The nanobody in this series covers a mixed surface of helix, strand and loop, where small residues, prolines and other nonpolar side chains lie among charged ones. That surface belongs to a bacterial Fic-like C-terminal domain-containing protein (Fic stands for filamentation induced by cAMP). Every structure and binding effect here is a computed prediction, not a measurement.

Target sequence: MLQALCVALGEAIRNEPLTDPVTDPVTDQVARLLLALRGGASLKISELMGQLGLAHKATFRGNYLKPALAAGLVEMTDPESPNSPAQRYRLTQSGKRACVQVG

Starting nanobody: DVQLVESGGGLVQAGGSLRLSCAASGFTFSKETMYWGRQAPGKGREWVSFISASGGNTAYASSVKGRFTISRDNAKNTLYLQMNNLKPEDTALYYCAKLLFDGDGISMSWGQGTQVTVSS

This is the structural model for those sequences.
């Protein structure tokens, strides 16, 4: 379901004019992260891990956060302080477009 | 070792344009989101823009949106910042950066920076 949702949005993006750069496909893990941040949420790592059911920060950072940041679908609210305990994460405009509820 | 080398700074009159470059080595450039930041004299470093690994997703600080354009050439391992309609408040040392992930957390690797000075 989650992978299918993000793949379907990727297909919709591919149907738009070719003036935009190519968007990389997303994994199931990244798709779950995008869904956790939908609706304009701005969340800490602990809150995201709680919603995703994850116990280990290394798993979250490596399989969820790093690829989402690399794809530009998620952004830090304070990128100057990446390890700040107050750091939160939110969808970028591209992440909002990638994270669409199928109606 | 990660190396980030900025160039293209200089002195320019208000309303003018500059194009900054950042030559990257020591990592797989095409797999990394890249950042521009800046630091004005006597001030803290502020975020300016980022671009995703593929170049497909970009974002800008509100102070530069509409005037600055970030881009990259993954074949040349080079990051760019086109700065148009420059204002005196854009005067700063401009840095490119990438995130570092390790067992201790997340940090930034910054270049040495290139100076941009905008005169009235």
């Amino acid at each position: 379901m989650l992978q299918a949702l993000c793949v379907a949005l990727g297909e919709a993006i591919r149907n738009e004019p070719l003036t935009d750069p190519v968007t990389d496909p997303v994994t199931d893990q990244v798709a779950r992260l995008l869904l956790a941040l939908r609706g304009g949420a701005s969340l800490k790592i602990s809150e995201l891990m709680g919603q995703l059911g994850l116990a280990h920060k290394a798993t979250f950072r490596g399989n969820y956060l790093k690829p989402a940041l690399a794809a530009g679908l998620v952004e830090m609210t304070d990128p100057e302080s990446p390890n700040s305990p107050a750091q939160r994460y939110r969808l970028t405009q591209s992440g909002k477009r990638a994270c669409v509820q199928v109606g | 070792d990660v190396q980030l080398v900025e160039s293209g700074g200089g002195l320019v009159q208000a309303g003018g344009s500059l194009r900054l470059s950042c030559a990257a080595s020591g990592f797989t450039f095409s797999k990394e989101t890249m950042y521009w930041g800046r630091q004005a004299p006597g001030k803290g470093r502020e975020w300016v823009s980022f671009i995703s690994a593929s170049g497909g997703n970009t974002a800008y600080a509100s102070s530069v949106k509409g005037r600055f354009t970030i881009s990259r050439d993954n074949a040349k391992n080079t990051l760019y910042l086109q700065m148009n309609n420059l204002k005196p408040e854009d005067t700063a040392l401009y840095y490119c950066a990438k995130l570092l992930f390790d067992g201790d957390g997340i940090s930034m690797s910054w270049g040495q920076g290139t100076q941009v000075t905008v005169s009235s």

Each round makes one or more swaps in the parent sequence, the best nanobody so far. Numbering runs sequentially along each chain, without an antibody scheme, and CDR1 to CDR3 are the binding loops.

## Round 1: Positions 57 and 105

What happens with Asn57→Trp in CDR2 and Gly105→Glu in CDR3?

Result: A large predicted loss, so the parent sequence stays. Asn57 hydrogen-bonds to the target's Ser94 and Ala71 backbone and rests against its Gly72, while Gly105 grazes target Arg61 and Asn83. The variant cannot be placed reliably. Added bulk may be the trouble, but neither swap is isolated.

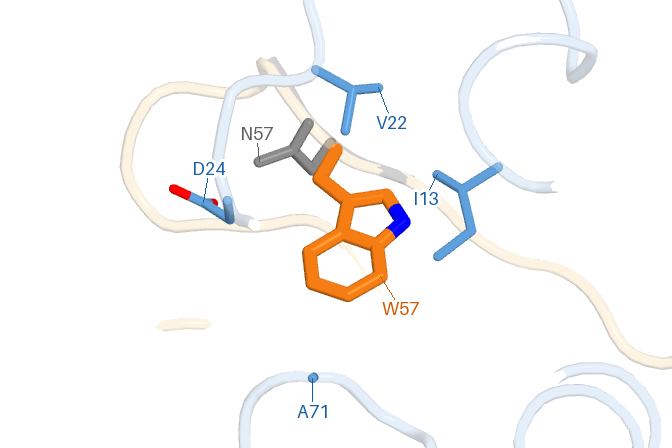
Asn57→Trp near target Ile13, Val22, Asp24 and Ala71, with the old binder overlaid on the new pose (old side chain gray, new orange, target blue). Only one of the repeated predictions is pictured each time, with dashes for its possible hydrogen bonds; the text counts only contacts that most of the models share.

## Round 2: Position 106

How does Ile106→Thr in CDR3 fare?

Result: It is predicted to impair binding and is dropped. Ile106 lies against target Pro82 and forms a backbone hydrogen bond with target Asn83. The threonine variant's pose is uncertain, but a smaller, polar side chain plausibly suits the proline ring less well.

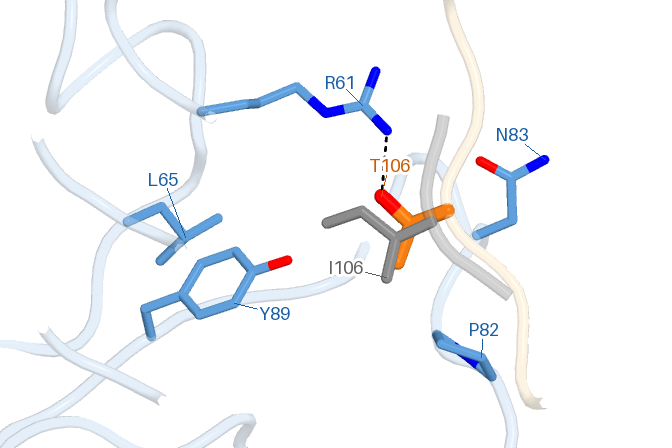
Ile106→Thr among target Arg61, Leu65, Pro82, Asn83 and Tyr89.

## Round 3: Positions 57 and 106

What if Asn57→His accompanies Ile106→Thr?

Result: Predicted affinity decreases sharply, and neither swap is kept. No dependable pose shows what replaces Asn57's hydrogen bonds or Ile106's packing. The drop exceeds that for Thr106 alone, suggesting that histidine carries its own cost in this background.

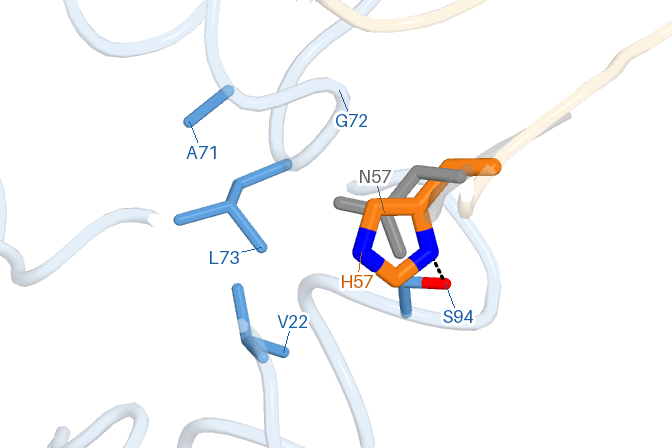
Asn57→His with target Val22, Ala71, Gly72, Leu73 and Ser94.

## Round 4: Positions 57 and 105

And Asn57→His paired with Gly105→Ser?

Result: The pair is disfavored by the calculation and set aside. Histidine may not reproduce asparagine's bonds to target Ala71 and Ser94, and serine may restrict CDR3 where glycine allows freedom. Without a trustworthy pose, both ideas remain guesses.

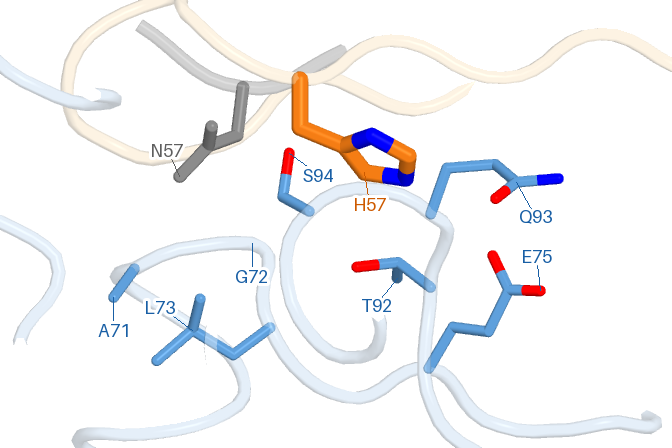
Asn57→His beside target Ala71, Gly72, Glu75, Thr92 and Ser94.

## Round 5: Position 33

What does Thr33→Gly do in CDR1?

Result: A predicted gain, and Gly33 joins the parent sequence. Threonine hydrogen-bonds to the backbone of target Leu69 and Ala70, whereas glycine only brushes that alanine. Meanwhile, the binder's Phe50 takes over from Asn57 in packing against target Gly72. Removing the side chain may let the binder settle more comfortably against this helix, outweighing the lost bonds.

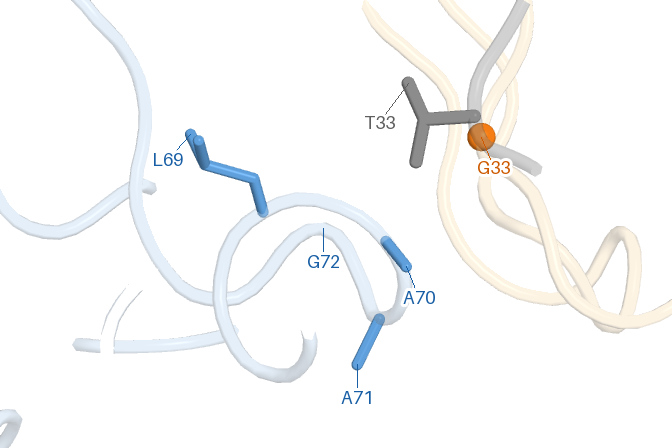
Thr33→Gly facing target Leu69, Ala70, Ala71 and Gly72.

## Round 6: Position 57

How does another glycine swap, Asn57→Gly, compare?

Result: This one is expected to reduce affinity, so Asn57 stays. The hydrogen bonds to target Ala71 and Ser94 disappear, leaving just a faint touch on the serine. Here nothing appears to compensate for the missing side chain.

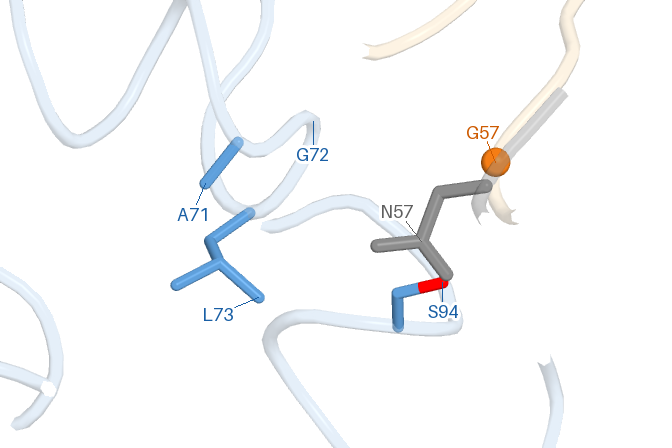
Asn57→Gly near target Ala71, Gly72, Leu73 and Ser94.

## Round 7: Position 104

What follows from Asp104→Tyr in CDR3?

Result: Predicted affinity decreases, and the swap is discarded. Aspartate lightly touches target Arg61 and Asn83. Tyrosine skims only the arginine, which gains a hydrogen bond to the backbone of binder Gly103. These contacts do not explain the loss, though removing a negative charge near arginine could matter.

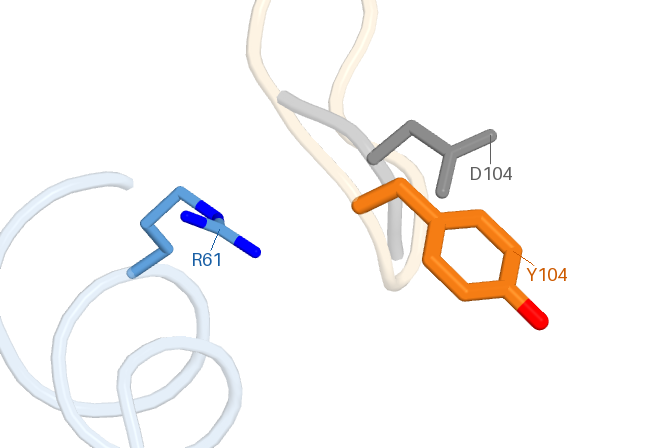
Asp104→Tyr beside target Arg61.

## Round 8: Position 107

What is the effect of Ser107→Thr in CDR3?

Result: Predicted binding is essentially unchanged, and Ser107 remains. Both residues make only glancing contact with target Pro82, so the extra methyl group seems to have little to do.

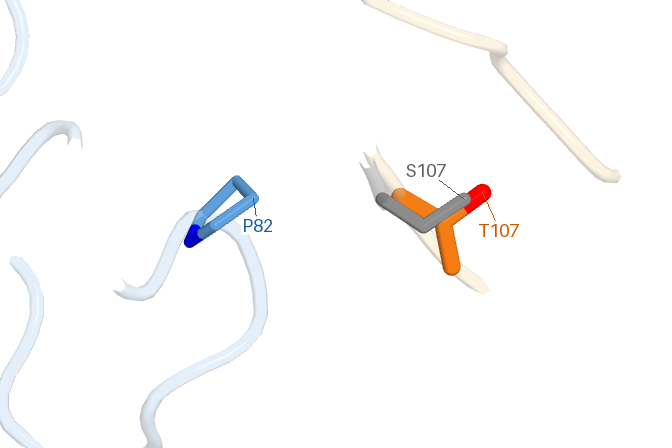
Ser107→Thr next to target Pro82.

## Round 9: Position 50

How does CDR2 respond to Phe50→Ile?

Result: The swap is strongly disfavored by the calculation, so Phe50 stays. Its ring lies on target Gly72, while the isoleucine variant has no reliable placement. Glycine leaves the backbone exposed, and a flat ring probably covers it better than a shorter, branched side chain.

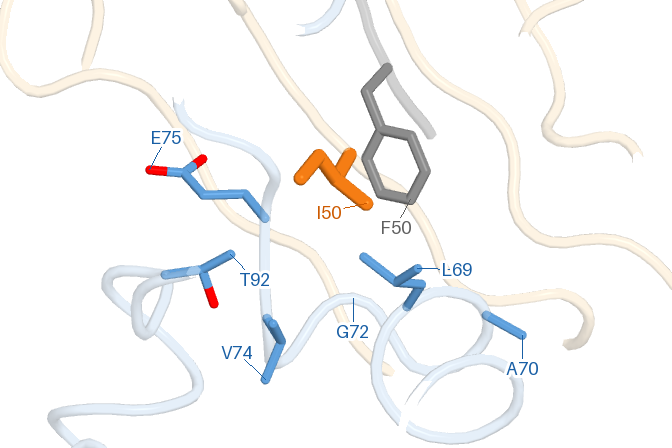
Phe50→Ile with target Leu69, Gly72, Val74, Glu75 and Thr92.

## Round 10: Positions 32, 57 and 105

What comes of combining Glu32→Asp in CDR1 with Asn57→His and Gly105→Ser?

Result: The trio is predicted to improve binding, and all three are carried forward. Glu32's salt bridge to target Lys66 gives way to a light touch of Asp32 on target Ala70. His57 trades asparagine's hydrogen bonds for packing against target Gly72 and Thr92. Ser105, like glycine, hardly meets target Arg61 and Asn83.

The last two swaps give a predicted loss in round 4, so context matters. The difference could lie in Gly33, Asp32 or both.

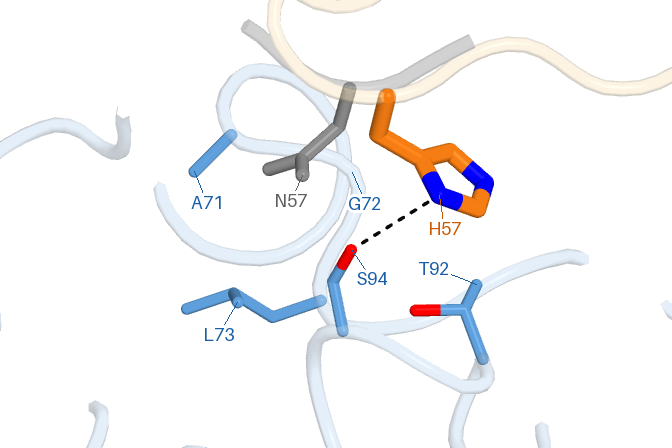
Asn57→His among target Ala71, Gly72, Leu73, Thr92 and Ser94.

## Round 11: Position 52

Where does Ser52→Phe in CDR2 lead?

Result: To a steep predicted loss, leaving Ser52 in place. Serine sits against target Ala71, and no credible pose emerges with phenylalanine. There is probably too little room for a ring beside this helix.

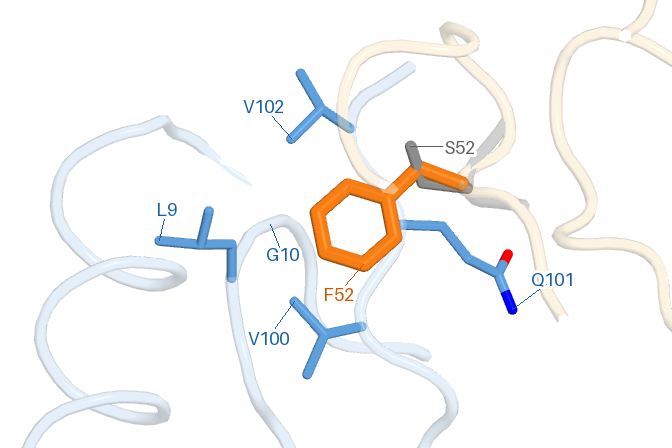
Ser52→Phe with target Leu9, Gly10, Val100, Gln101 and Val102, the old binder overlaid on the new pose.

## Round 12: Positions 32, 33 and 105

What about Asp32→Glu, Gly33→Ala and Ser105→Thr together?

Result: They are expected to reduce affinity greatly, and none is retained. Glu32 now grazes target Lys66 instead of Ala70, without restoring the salt bridge. Ala33 and Thr105 turn faint contacts into packing on target Ala70 and Asn83, respectively. More contact is not automatically better: alanine may hold CDR1 away from the helix, which would fit round 5, but the blame cannot be assigned to one swap.

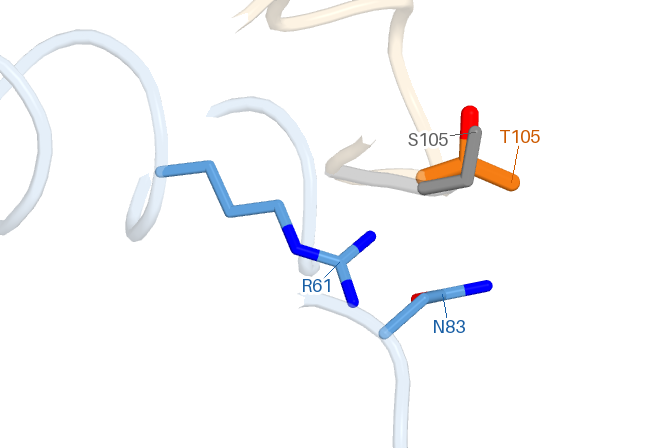
Ser105→Thr near target Arg61 and Asn83.

## Round 13: Position 35

How does Tyr35→Leu in CDR1 turn out?

Result: Predicted affinity decreases markedly, so Tyr35 remains. The tyrosine rests against Met76 on a target strand, while the leucine variant's position is unresolved. Aromatic rings pair well with methionine, and leucine may lack the necessary reach or shape.

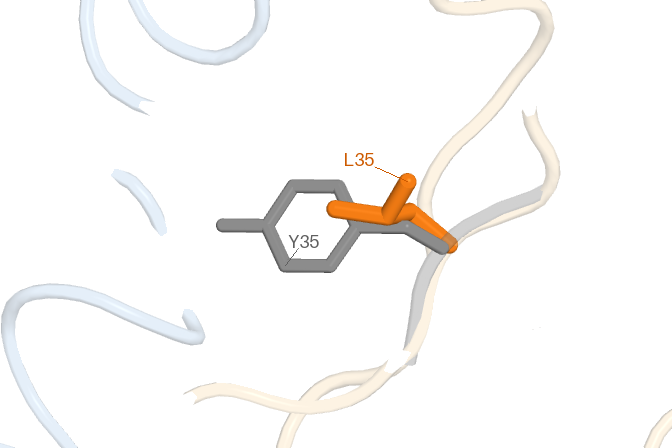
Tyr35→Leu, with the old binder overlaid on the new pose.

## Round 14: Positions 35, 104 and 106

What do Tyr35→Phe, Asp104→Glu and Ile106→Leu do in combination?

Result: They are predicted to impair binding severely and are dropped. In the parent sequence, Tyr35 meets target Met76, Asp104 makes a backbone hydrogen bond with target Arg61, and Ile106 leans on that arginine while bonding to target Asn83. The variant yields no dependable pose, so the cause is unclear. Even chemically conservative swaps can be costly as a set.

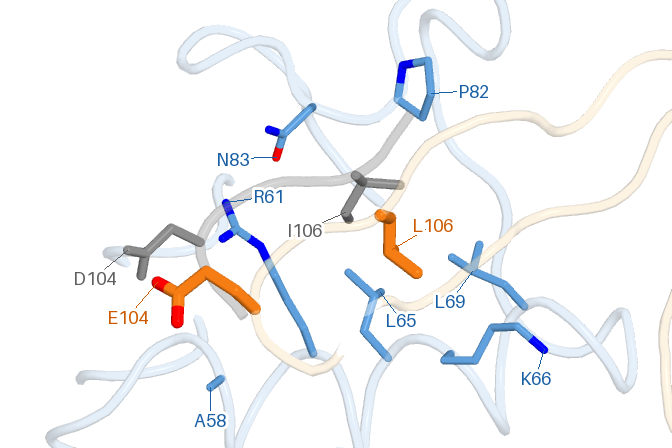
Ile106→Leu and Asp104→Glu with target Arg61, Leu65, Lys66, Pro82 and Asn83.

## Round 15: Positions 57 and 103

What happens with His57→Tyr in CDR2 and Gly103→Asp in CDR3?

Result: The pair is expected to enhance affinity and enters the parent sequence. Tyr57 keeps histidine's packing on target Gly72 and Thr92, extends it to target Ser94, and hydrogen-bonds to target Glu75. Asp103 retains glycine's backbone bond to target Arg61. Tyrosine's longer reach is a plausible explanation, but a negative charge near the arginine may also contribute.

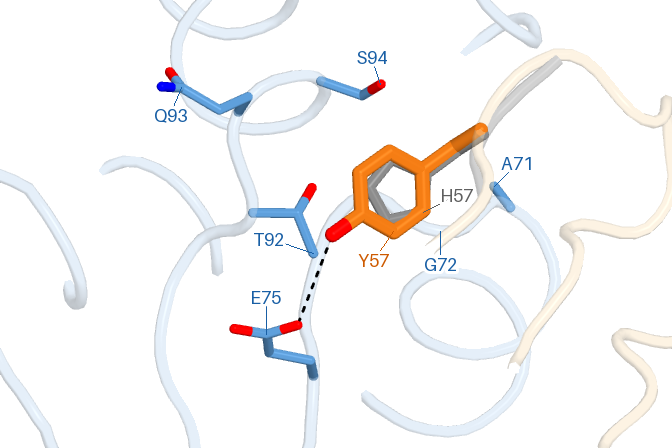
His57→Tyr among target Gly72, Glu75, Thr92 and Ser94.

## Round 16: Positions 33, 52 and 104

How do Gly33→Val, Ser52→Met and Asp104→Tyr fare together?

Result: A large predicted loss, and the parent sequence stands. The original residues sit by target Ala70, Ala71 and Arg61, respectively, but their replacements cannot be located with confidence. Crowding at the helix would fit earlier rounds, and Tyr104 is already disfavored alone in round 7.

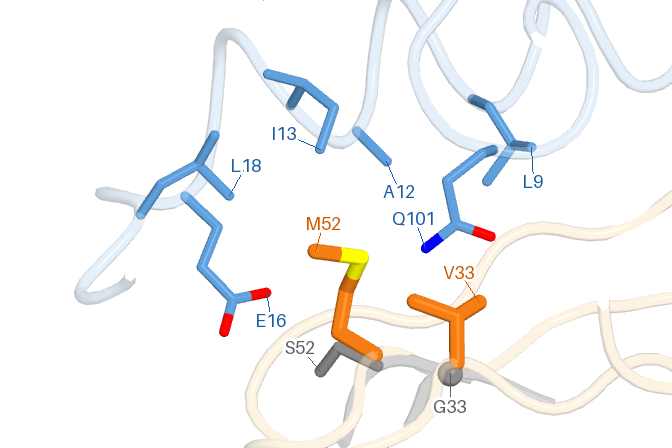
Ser52→Met and Gly33→Val with target Leu9, Ala12, Ile13 and Glu16, the old binder overlaid on the new pose.

## What this target wants

The best design comes from round 15, with a large predicted gain over the start. It carries Glu32→Asp, Thr33→Gly, Asn57→Tyr, Gly103→Asp and Gly105→Ser.

Final nanobody: DVQLVESGGGLVQAGGSLRLSCAASGFTFSKDGMYWGRQAPGKGREWVSFISASGGYTAYASSVKGRFTISRDNAKNTLYLQMNNLKPEDTALYYCAKLLFDDDSISMSWGQGTQVTVSS

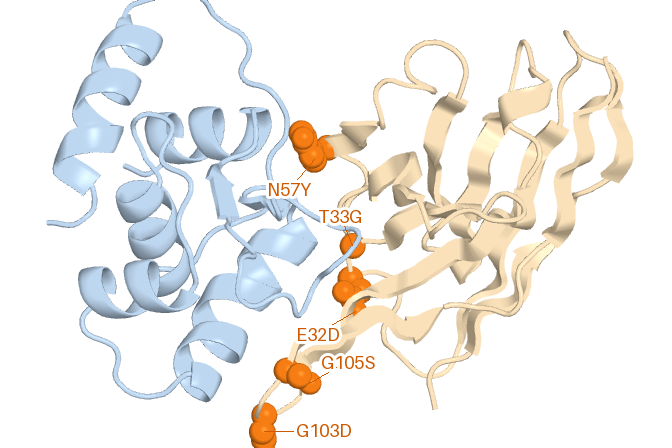
The final complex, with the target pale blue, the binder pale orange and side chains that differ from the start as orange spheres.

The predictions favor small binder residues opposite the target's Ala70 and Ala71: glycine at 33 and serine at 52, next to a backbone-to-backbone hydrogen bond from binder Ala53. Around them, they favor aromatics, with Tyr35 on target Met76, Phe50 on target Gly72, and Tyr57 reaching target Glu75, Thr92 and Ser94.

In CDR3, they favor keeping Ile106 against target Arg61 and aspartate at 104, while position 107 accepts serine or threonine. Asp32, Tyr57, Asp103 and Ser105 are supported only in combinations. Several unvaried binder residues also carry the modelled interface: Trp47 on target Pro79 and Glu80, Leu99 and Met108 on target Pro82, and Phe101 on target Leu65, Lys66 and Leu69.

The calculations argue against bulk at 33 or 52, aliphatic replacements for the rings at 35 and 50, glycine at 57, tyrosine at 104 and threonine at 106.